Minibinder design against a winged helix DNA-binding domain-containing protein

The target was the winged helix DNA-binding domain-containing protein from Methanococcus maripaludis, possibly a single domain of it.

Target sequence: MLIETLGKKHVREILDLLNFHERVYFGEICEHVAINKGNLSKILNLLVSFKILKKEEEEEGKKLNKTYYSLTDFGKEAYSLYDIEKEIENKYSFE

Starting binder sequence: MRDPEEMSPEELYNEAMRVAREVRRNYEEAKRLVKGDEAGLREKIRRFGRKVDYMEKLIRKAKSKKLLQRTLRRLRQVLRELIAFLERVIAEQQ

Predicted starting complex, target first:
């Protein structure tokens, strides 16, 4: 379910980063989000399976591949739900 | 305007924060001018707002020089897009 997925720990921070940048590779996400690589991989795979993110591989030199993530069009629209949450909270001034 | 490739991490951080302040200033002006207008213009303001809300946190949390460089380049791009949007809105008020 979309709302449950968006509410999972770390997901908002991951999507904030990806909304600001056009694409970000796995290592950069791991550095930005204080999360171990295994848990990050699971969350990113979940987001890809829900079509919120897309995953691309880029060849780097001789032996290393970098995996980049970006928001899909669906992902960008889903991300706007955080705006709606903020608007509701601001309207009622929960300080 | 210096190339981010030529900047130290400290210089990148300081310049990113400076550009972020310019982005926020232009965003607040755009928000003031577009109040109550058509849904398309309001949606564009919301999209800018999402970036503005997180830009300073992203700068503070960028752990690598490479990510700071990309952040600065992105901030400069956002500022250009925002200024172009403002100029369009102002021109349409004529």
């Amino acid at each position: 379910m979309l709302i449950e997925t968006l509410g999972k720990k770390h997901v908002r921070e991951i999507l904030d980063l990806l909304n600001f940048h056009e694409r970000v590779y796995f290592g950069e996400i791991c550095e930005h989000v204080a999360i171990n690589k295994g848990n990050l991989s699971k969350i990113l795979n979940l987001l890809v399976s829900f079509k919120i993110l897309k995953k691309e591989e880029e060849e780097e030199g001789k032996k290393l591949n970098k995996t980049y993530y970006s928001l899909t069009d669906f992902g960008k629209e889903a991300y706007s739900l955080y705006d709606i949450e903020k608007e509701i909270e601001n309207k009622y001034s929960f300080e | 305007m210096r190339d981010p490739e030529e900047m130290s991490p400290e210089e990148l951080y300081n310049e990113a924060m400076r550009v972020a302040r310019e982005v926020r200033r232009n965003y607040e002006e755009a928000k003031r001018l577009v109040k109550g207008d058509e849904a398309g213009l309001r949606e564009k303001i919301r999209r800018f707002g999402r970036k503005v809300d997180y830009m300073e946190k992203l700068i503070r949390k960028a752990k690598s020089k490479k990510l700071l460089q990309r952040t600065l380049r992105r901030l400069r791009q956002v500022l250009r897009e925002l200024i172009a949007f403002l100029e369009r809105v102002i021109a349409e008020q004529q």

Every structure and every change in binding described here was predicted by computation, not measured.

In the first trial, what L75V did was reduce predicted binding. From the binder's third helix, L75 had rested against the target's F20, and valine still did. Binder R74 gained a salt bridge to target E22, while binder R50 left target S80. The shorter side chain may have covered the F20 ring less well, and the starting design remained the current lead.

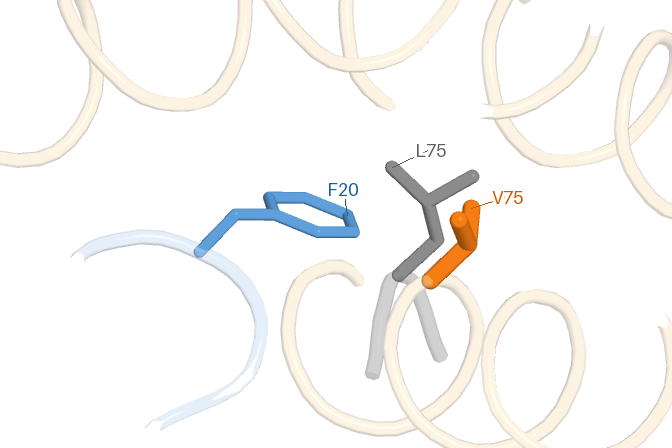
L75V beside target F20, with the old side chain in gray, the new one in orange and target residues in blue. Throughout, dashed lines are the polar contacts of just the one model drawn; the discussion ignores those that don't recur across predictions.

The L58F variant brought no predicted gain or loss and was not kept. In the second helix, L58 lay against the target's L17, F20 and H32. Phenylalanine held these and reached D16 too, and the binder's loop residues K63 and S64 formed hydrogen bonds to target E31. The site apparently had room for a larger hydrophobic group, though the added contacts brought no advantage.

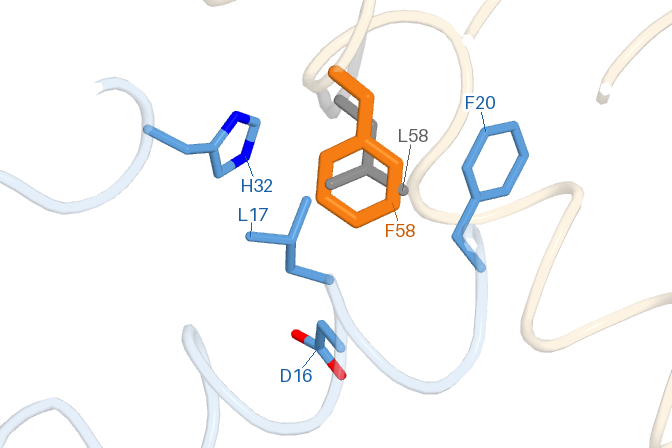
L58F with target D16, L17, F20 and H32.

The Q77F variant looked like neither a better nor a worse binder than the current lead in the model. Q77, in the third helix, had only grazed the target's E22, and phenylalanine made no lasting contact. An aromatic ring probably had little to offer at this polar edge, so glutamine stayed.

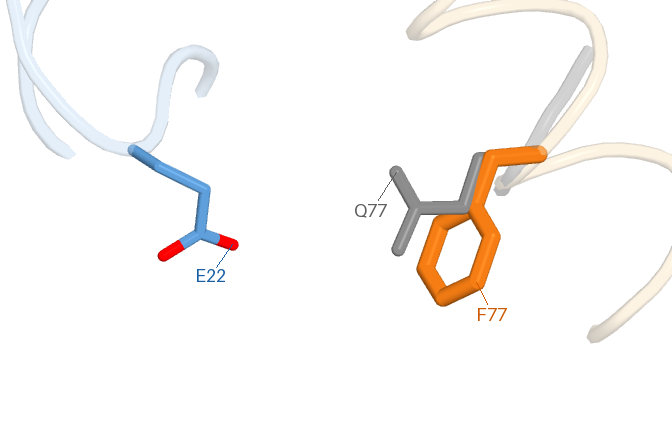
Q77F near target E22.

Against the current lead, R70H was predicted to be weaker. From the third helix, R70 had formed a salt bridge with target E28 and a hydrogen bond to the backbone of target R23. Histidine made neither, only brushing H21 and E28. Being shorter and mostly uncharged, it was probably a poor partner for these groups.

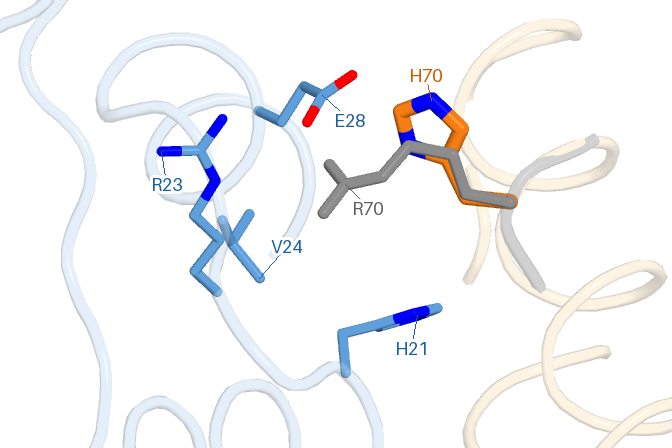
R70H with target H21, R23, V24 and E28.

What K51F did was lower the computed binding. Both side chains at this second-helix position touched the target's F20. With phenylalanine, binder Y54 also met F20, and M55 and L58 met target H21. However, binder R50 left target Y79 and S80, and binder D53 lost its salt bridge to target K86. The ring may have shifted the helix at the expense of those contacts, and lysine was retained.

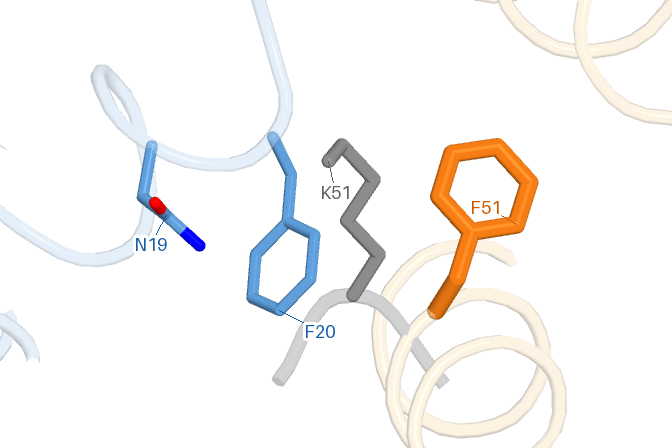
K51F beside target N19 and F20.

The M55H variant was dropped, with far worse predicted binding. M55, in the second helix, had leaned on the target's F20, and with histidine the complex could not be modelled reliably. A flexible, nonpolar methionine plausibly fitted against F20 in a way that a rigid, polar ring could not.

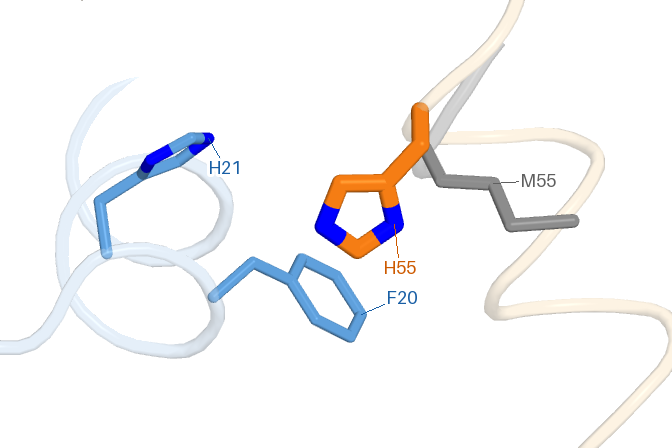
M55H with target F20 and H21.

The Y54H variant was predicted to bind about as well as the current lead and was not adopted. Y54, also in the second helix, had touched target D16 and hydrogen-bonded to target R12. Histidine kept only the D16 contact, and binder K51 moved off target F20. The bond to R12 therefore seemed dispensable.

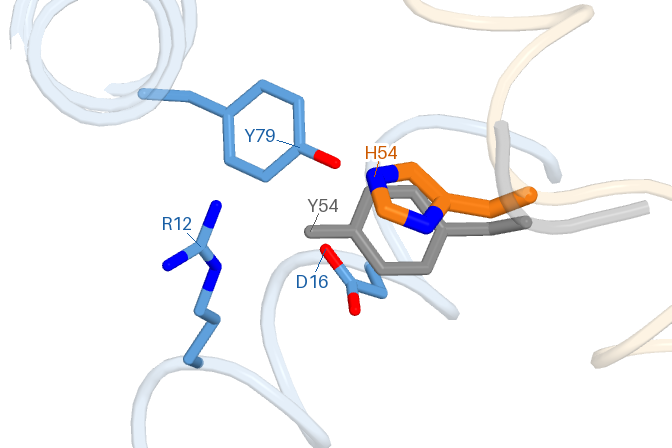
Y54H with target R12, D16 and Y79.

R74F came out far weaker than the current lead in the prediction. From the third helix, R74 had lain against the target's F20 and donated a hydrogen bond to its backbone. The variant had no trustworthy bound structure to inspect. Phenylalanine cannot donate that bond or offer a positive charge near target E22, either of which may have mattered.

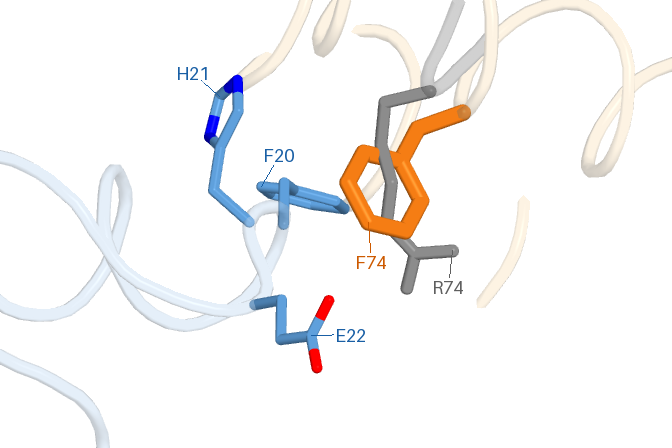
R74F with target F20, H21 and E22.

What L58K did was sharply reduce predicted binding. Leucine's contacts with target L17, F20 and H32 gave way to a complex too uncertain to interpret. Since phenylalanine had been tolerated, the likely problem was placing a charge against a largely hydrophobic patch.

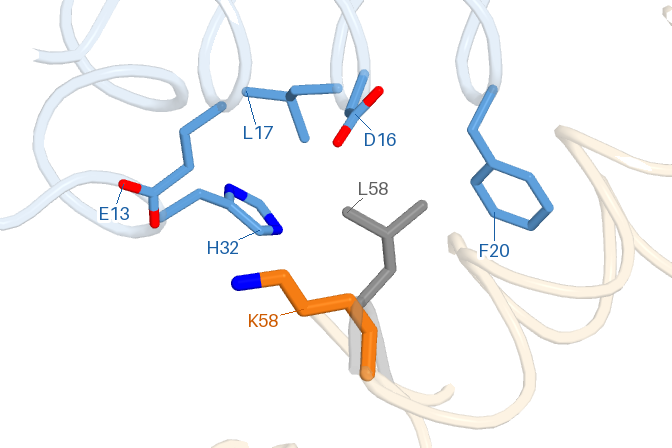
L58K with target E13, D16, L17, F20 and H32.

The R70K variant was kept, with far better predicted binding, and became the current lead. Lysine preserved the salt bridge to target E28 and the hydrogen bond to the R23 backbone, and it also packed against target H21 and E28. Binder K63 and S64 gained hydrogen bonds to target E31. The slimmer side chain may have let this end of the helix settle more closely while still supplying a charge. The loop bonds alone were an unlikely explanation, since L58F had gained them without benefit.

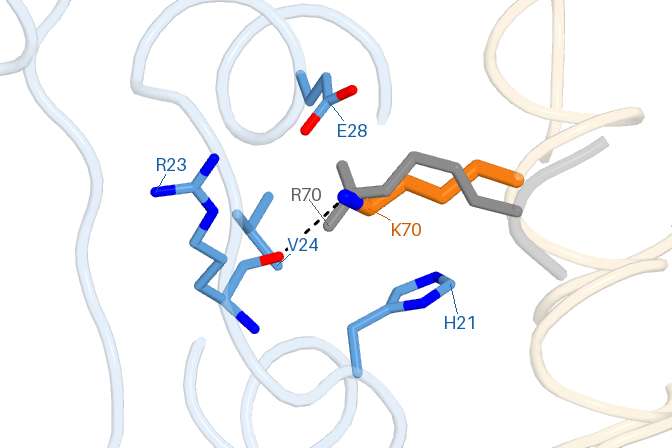
R70K with target H21, R23, V24 and E28.

The L67Q variant looked like a worse binder than the current lead in the model. Near the start of the third helix, L67 had rested on target E28 and E31, and glutamine exchanged that packing for a hydrogen bond to E31. Despite some new contacts elsewhere, the backbones of binder K63 and S64 lost their bonds to E31. Leucine's nonpolar bulk seemed more useful than an added polar bond, even beside acidic residues.

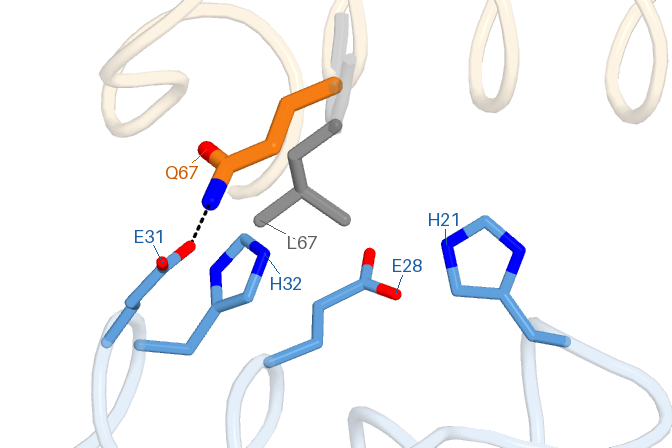
L67Q with target H21, E28, E31 and H32.

Set against the current lead, T71Q was computed to be far weaker. T71, in the third helix, now made only glancing contact with the target's H21. Glutamine packed against H21, but the bond from the binder's K63 backbone to target E31 disappeared. The longer side chain may have crowded the interface, though the contacts did not fully explain so large a loss.

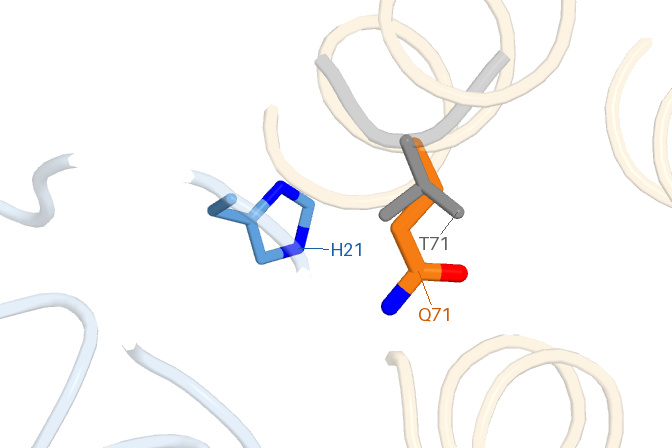
T71Q beside target H21.

What K70F did was cut predicted binding heavily. Phenylalanine lay against target H21, V24 and E28 but gave up lysine's salt bridge to E28 and hydrogen bond to the R23 backbone. Binder L67 and the K63 backbone also lost contact with target E31. Packing apparently could not replace the charged group, so lysine stayed.

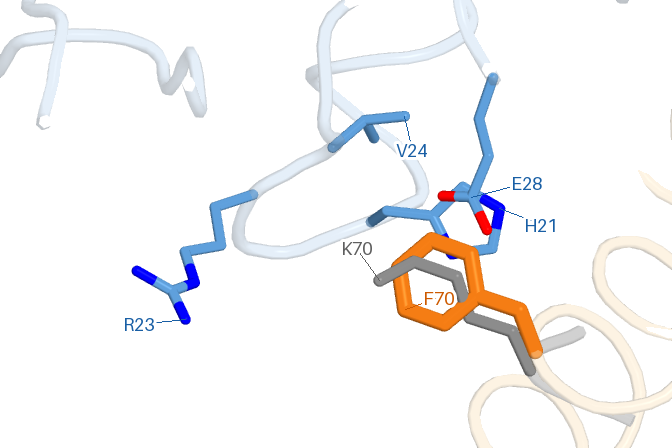
K70F with target H21, R23, V24 and E28.

The L67I variant was set aside, as it was predicted to bind far worse. Where leucine had touched target E28 and E31, isoleucine touched E31 and H32, and the backbone bonds from binder K63 and S64 to E31 were lost. The two residues are similarly hydrophobic, so shape was the probable cause, with isoleucine branching closer to the backbone.

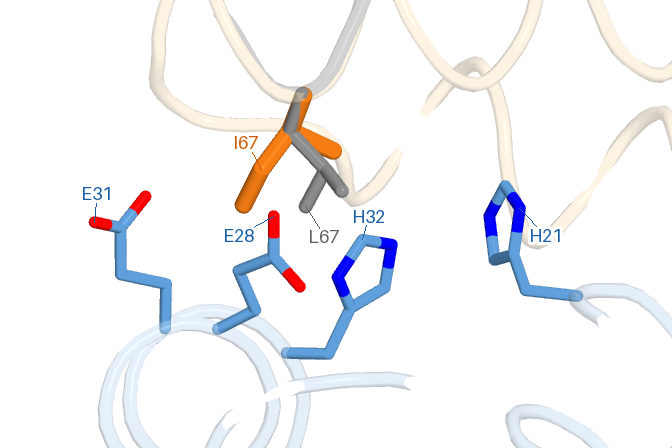
L67I with target H21, E28, E31 and H32.

The Y54S variant looked like a better binder in the prediction and became the current lead. By then Y54 lay against target D16 and H32 and hydrogen-bonded to H32, whereas serine touched only D16. Binder K61 lost a bond to the H32 backbone, and binder D53 came close to the like-charged target D83. These changes did not explain the gain. Because histidine had made no difference and serine helped, removing a bulky ring may have eased the fit.

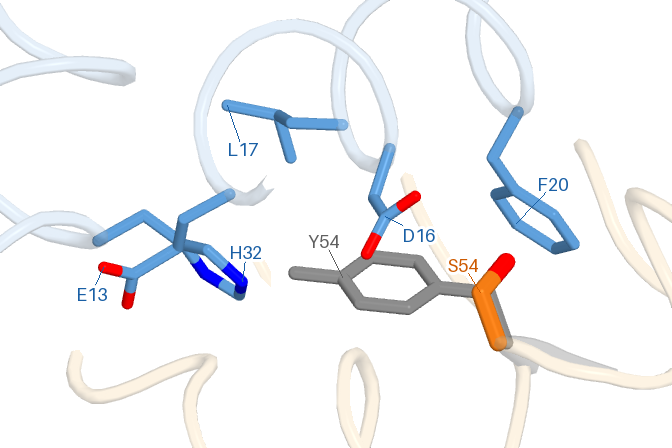
Y54S with target E13, D16, L17, F20 and H32.

Compared with the current lead, the reversion K70R was predicted to be far weaker. Arginine kept the salt bridge and packing with target E28 and the bond to the R23 backbone, but it did not pack on H21. Binder L67 came away from target E28 and E31, and the K63 backbone lost its bond to E31. Lysine had now been favored with either tyrosine or serine at position 54, suggesting that shape mattered as well as charge.

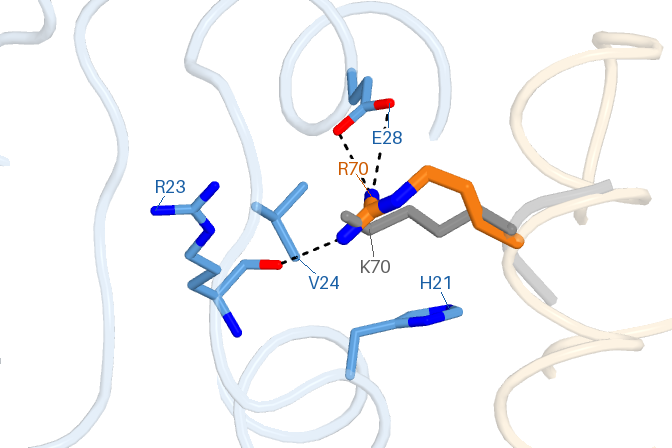
K70R with target H21, R23, V24 and E28.

What L58D did was greatly weaken predicted binding. Leucine had been packing on target L17 and F20, and aspartate left no dependable model of the complex. As with lysine, a charge probably suited this patch poorly, and the nearby target D16 may have added repulsion.

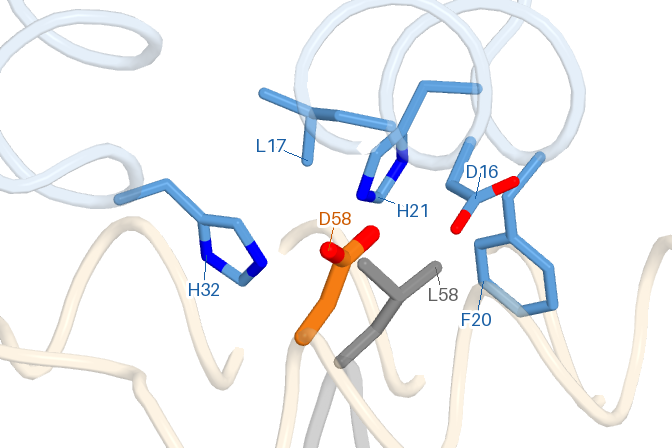
L58D laid onto the earlier design's pose, with target D16, L17, F20, H21 and H32.

The L67K variant was discarded, with much poorer predicted binding. Lysine might have been expected to pair with target E28 or E31, the residues leucine rested on, but no reliable binding arrangement emerged. Together with glutamine and isoleucine, this suggested that the position depended on leucine's particular nonpolar shape.

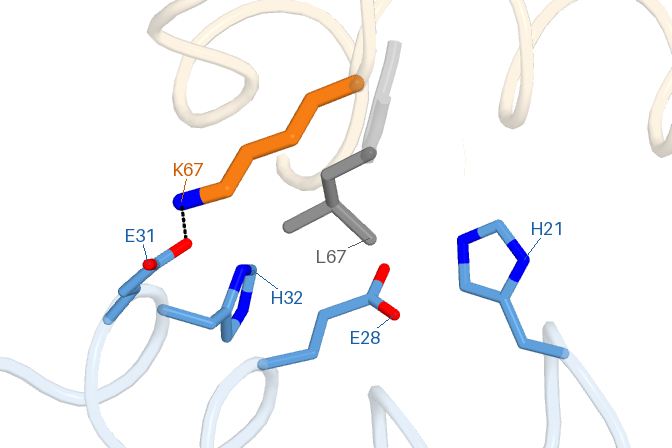
L67K with target H21, E28, E31 and H32.

The L58I variant looked like a better binder than the current lead in the model and was kept. Isoleucine touched the target's L17 and F20, just as leucine had. Binder K61 regained its hydrogen bond to the backbone of target H32, and binder D53 moved away from target D83. The different branching may have seated the second helix slightly differently while keeping the patch covered.

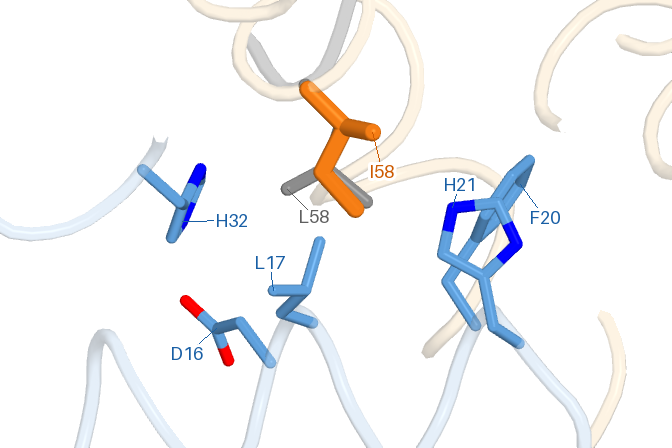
L58I with target D16, L17, F20, H21 and H32.

The best design overall carried R70K, Y54S and L58I. It was predicted to bind far better than the starting design, with a confidently modelled interface.

Final binder sequence: MRDPEEMSPEELYNEAMRVAREVRRNYEEAKRLVKGDEAGLREKIRRFGRKVDSMEKIIRKAKSKKLLQKTLRRLRQVLRELIAFLERVIAEQQ

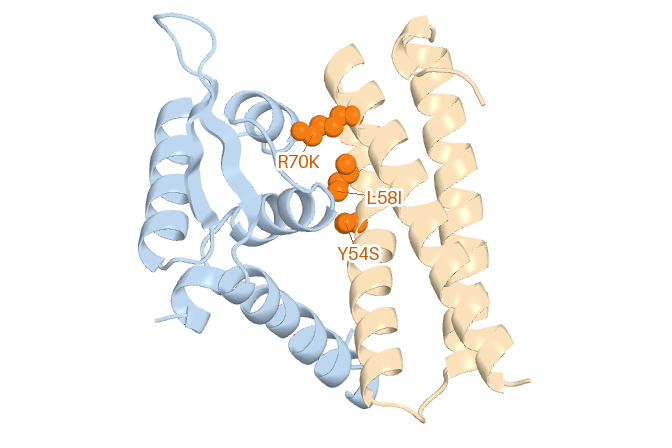
The whole final complex, with the target in pale blue, the binder in pale orange and the side chains that differ from the start as orange spheres.

The predictions favored a binder that surrounded the target's F20, using K51, M55, I58, R74 and L75. Position 58, which also met target L17, needed a hydrophobic side chain, with isoleucine the best tried and either charge strongly disfavored. Methionine was preferred to histidine at 55, leucine to valine at 75, and lysine and arginine to phenylalanine at 51 and 74. A small serine was enough at 54, opposite target D16.

Around target H21, R23, E28 and E31, the predictions favored closely matched shapes: lysine at 70, leucine at 67 and the small threonine at 71, with the K63 and S64 loop bonded to E31. Even the conservative K70R and L67I mutations were costly there. Salt bridges from binder R50, D53, K57 and K61 to target D83, K86 and E13 completed the modelled interface, although those binder positions were never mutated. The predictions argued against adding aromatic rings merely to gain contacts, replacing hydrogen-bonding basic residues with nonpolar ones, and putting a charge where a hydrophobic side chain already fitted.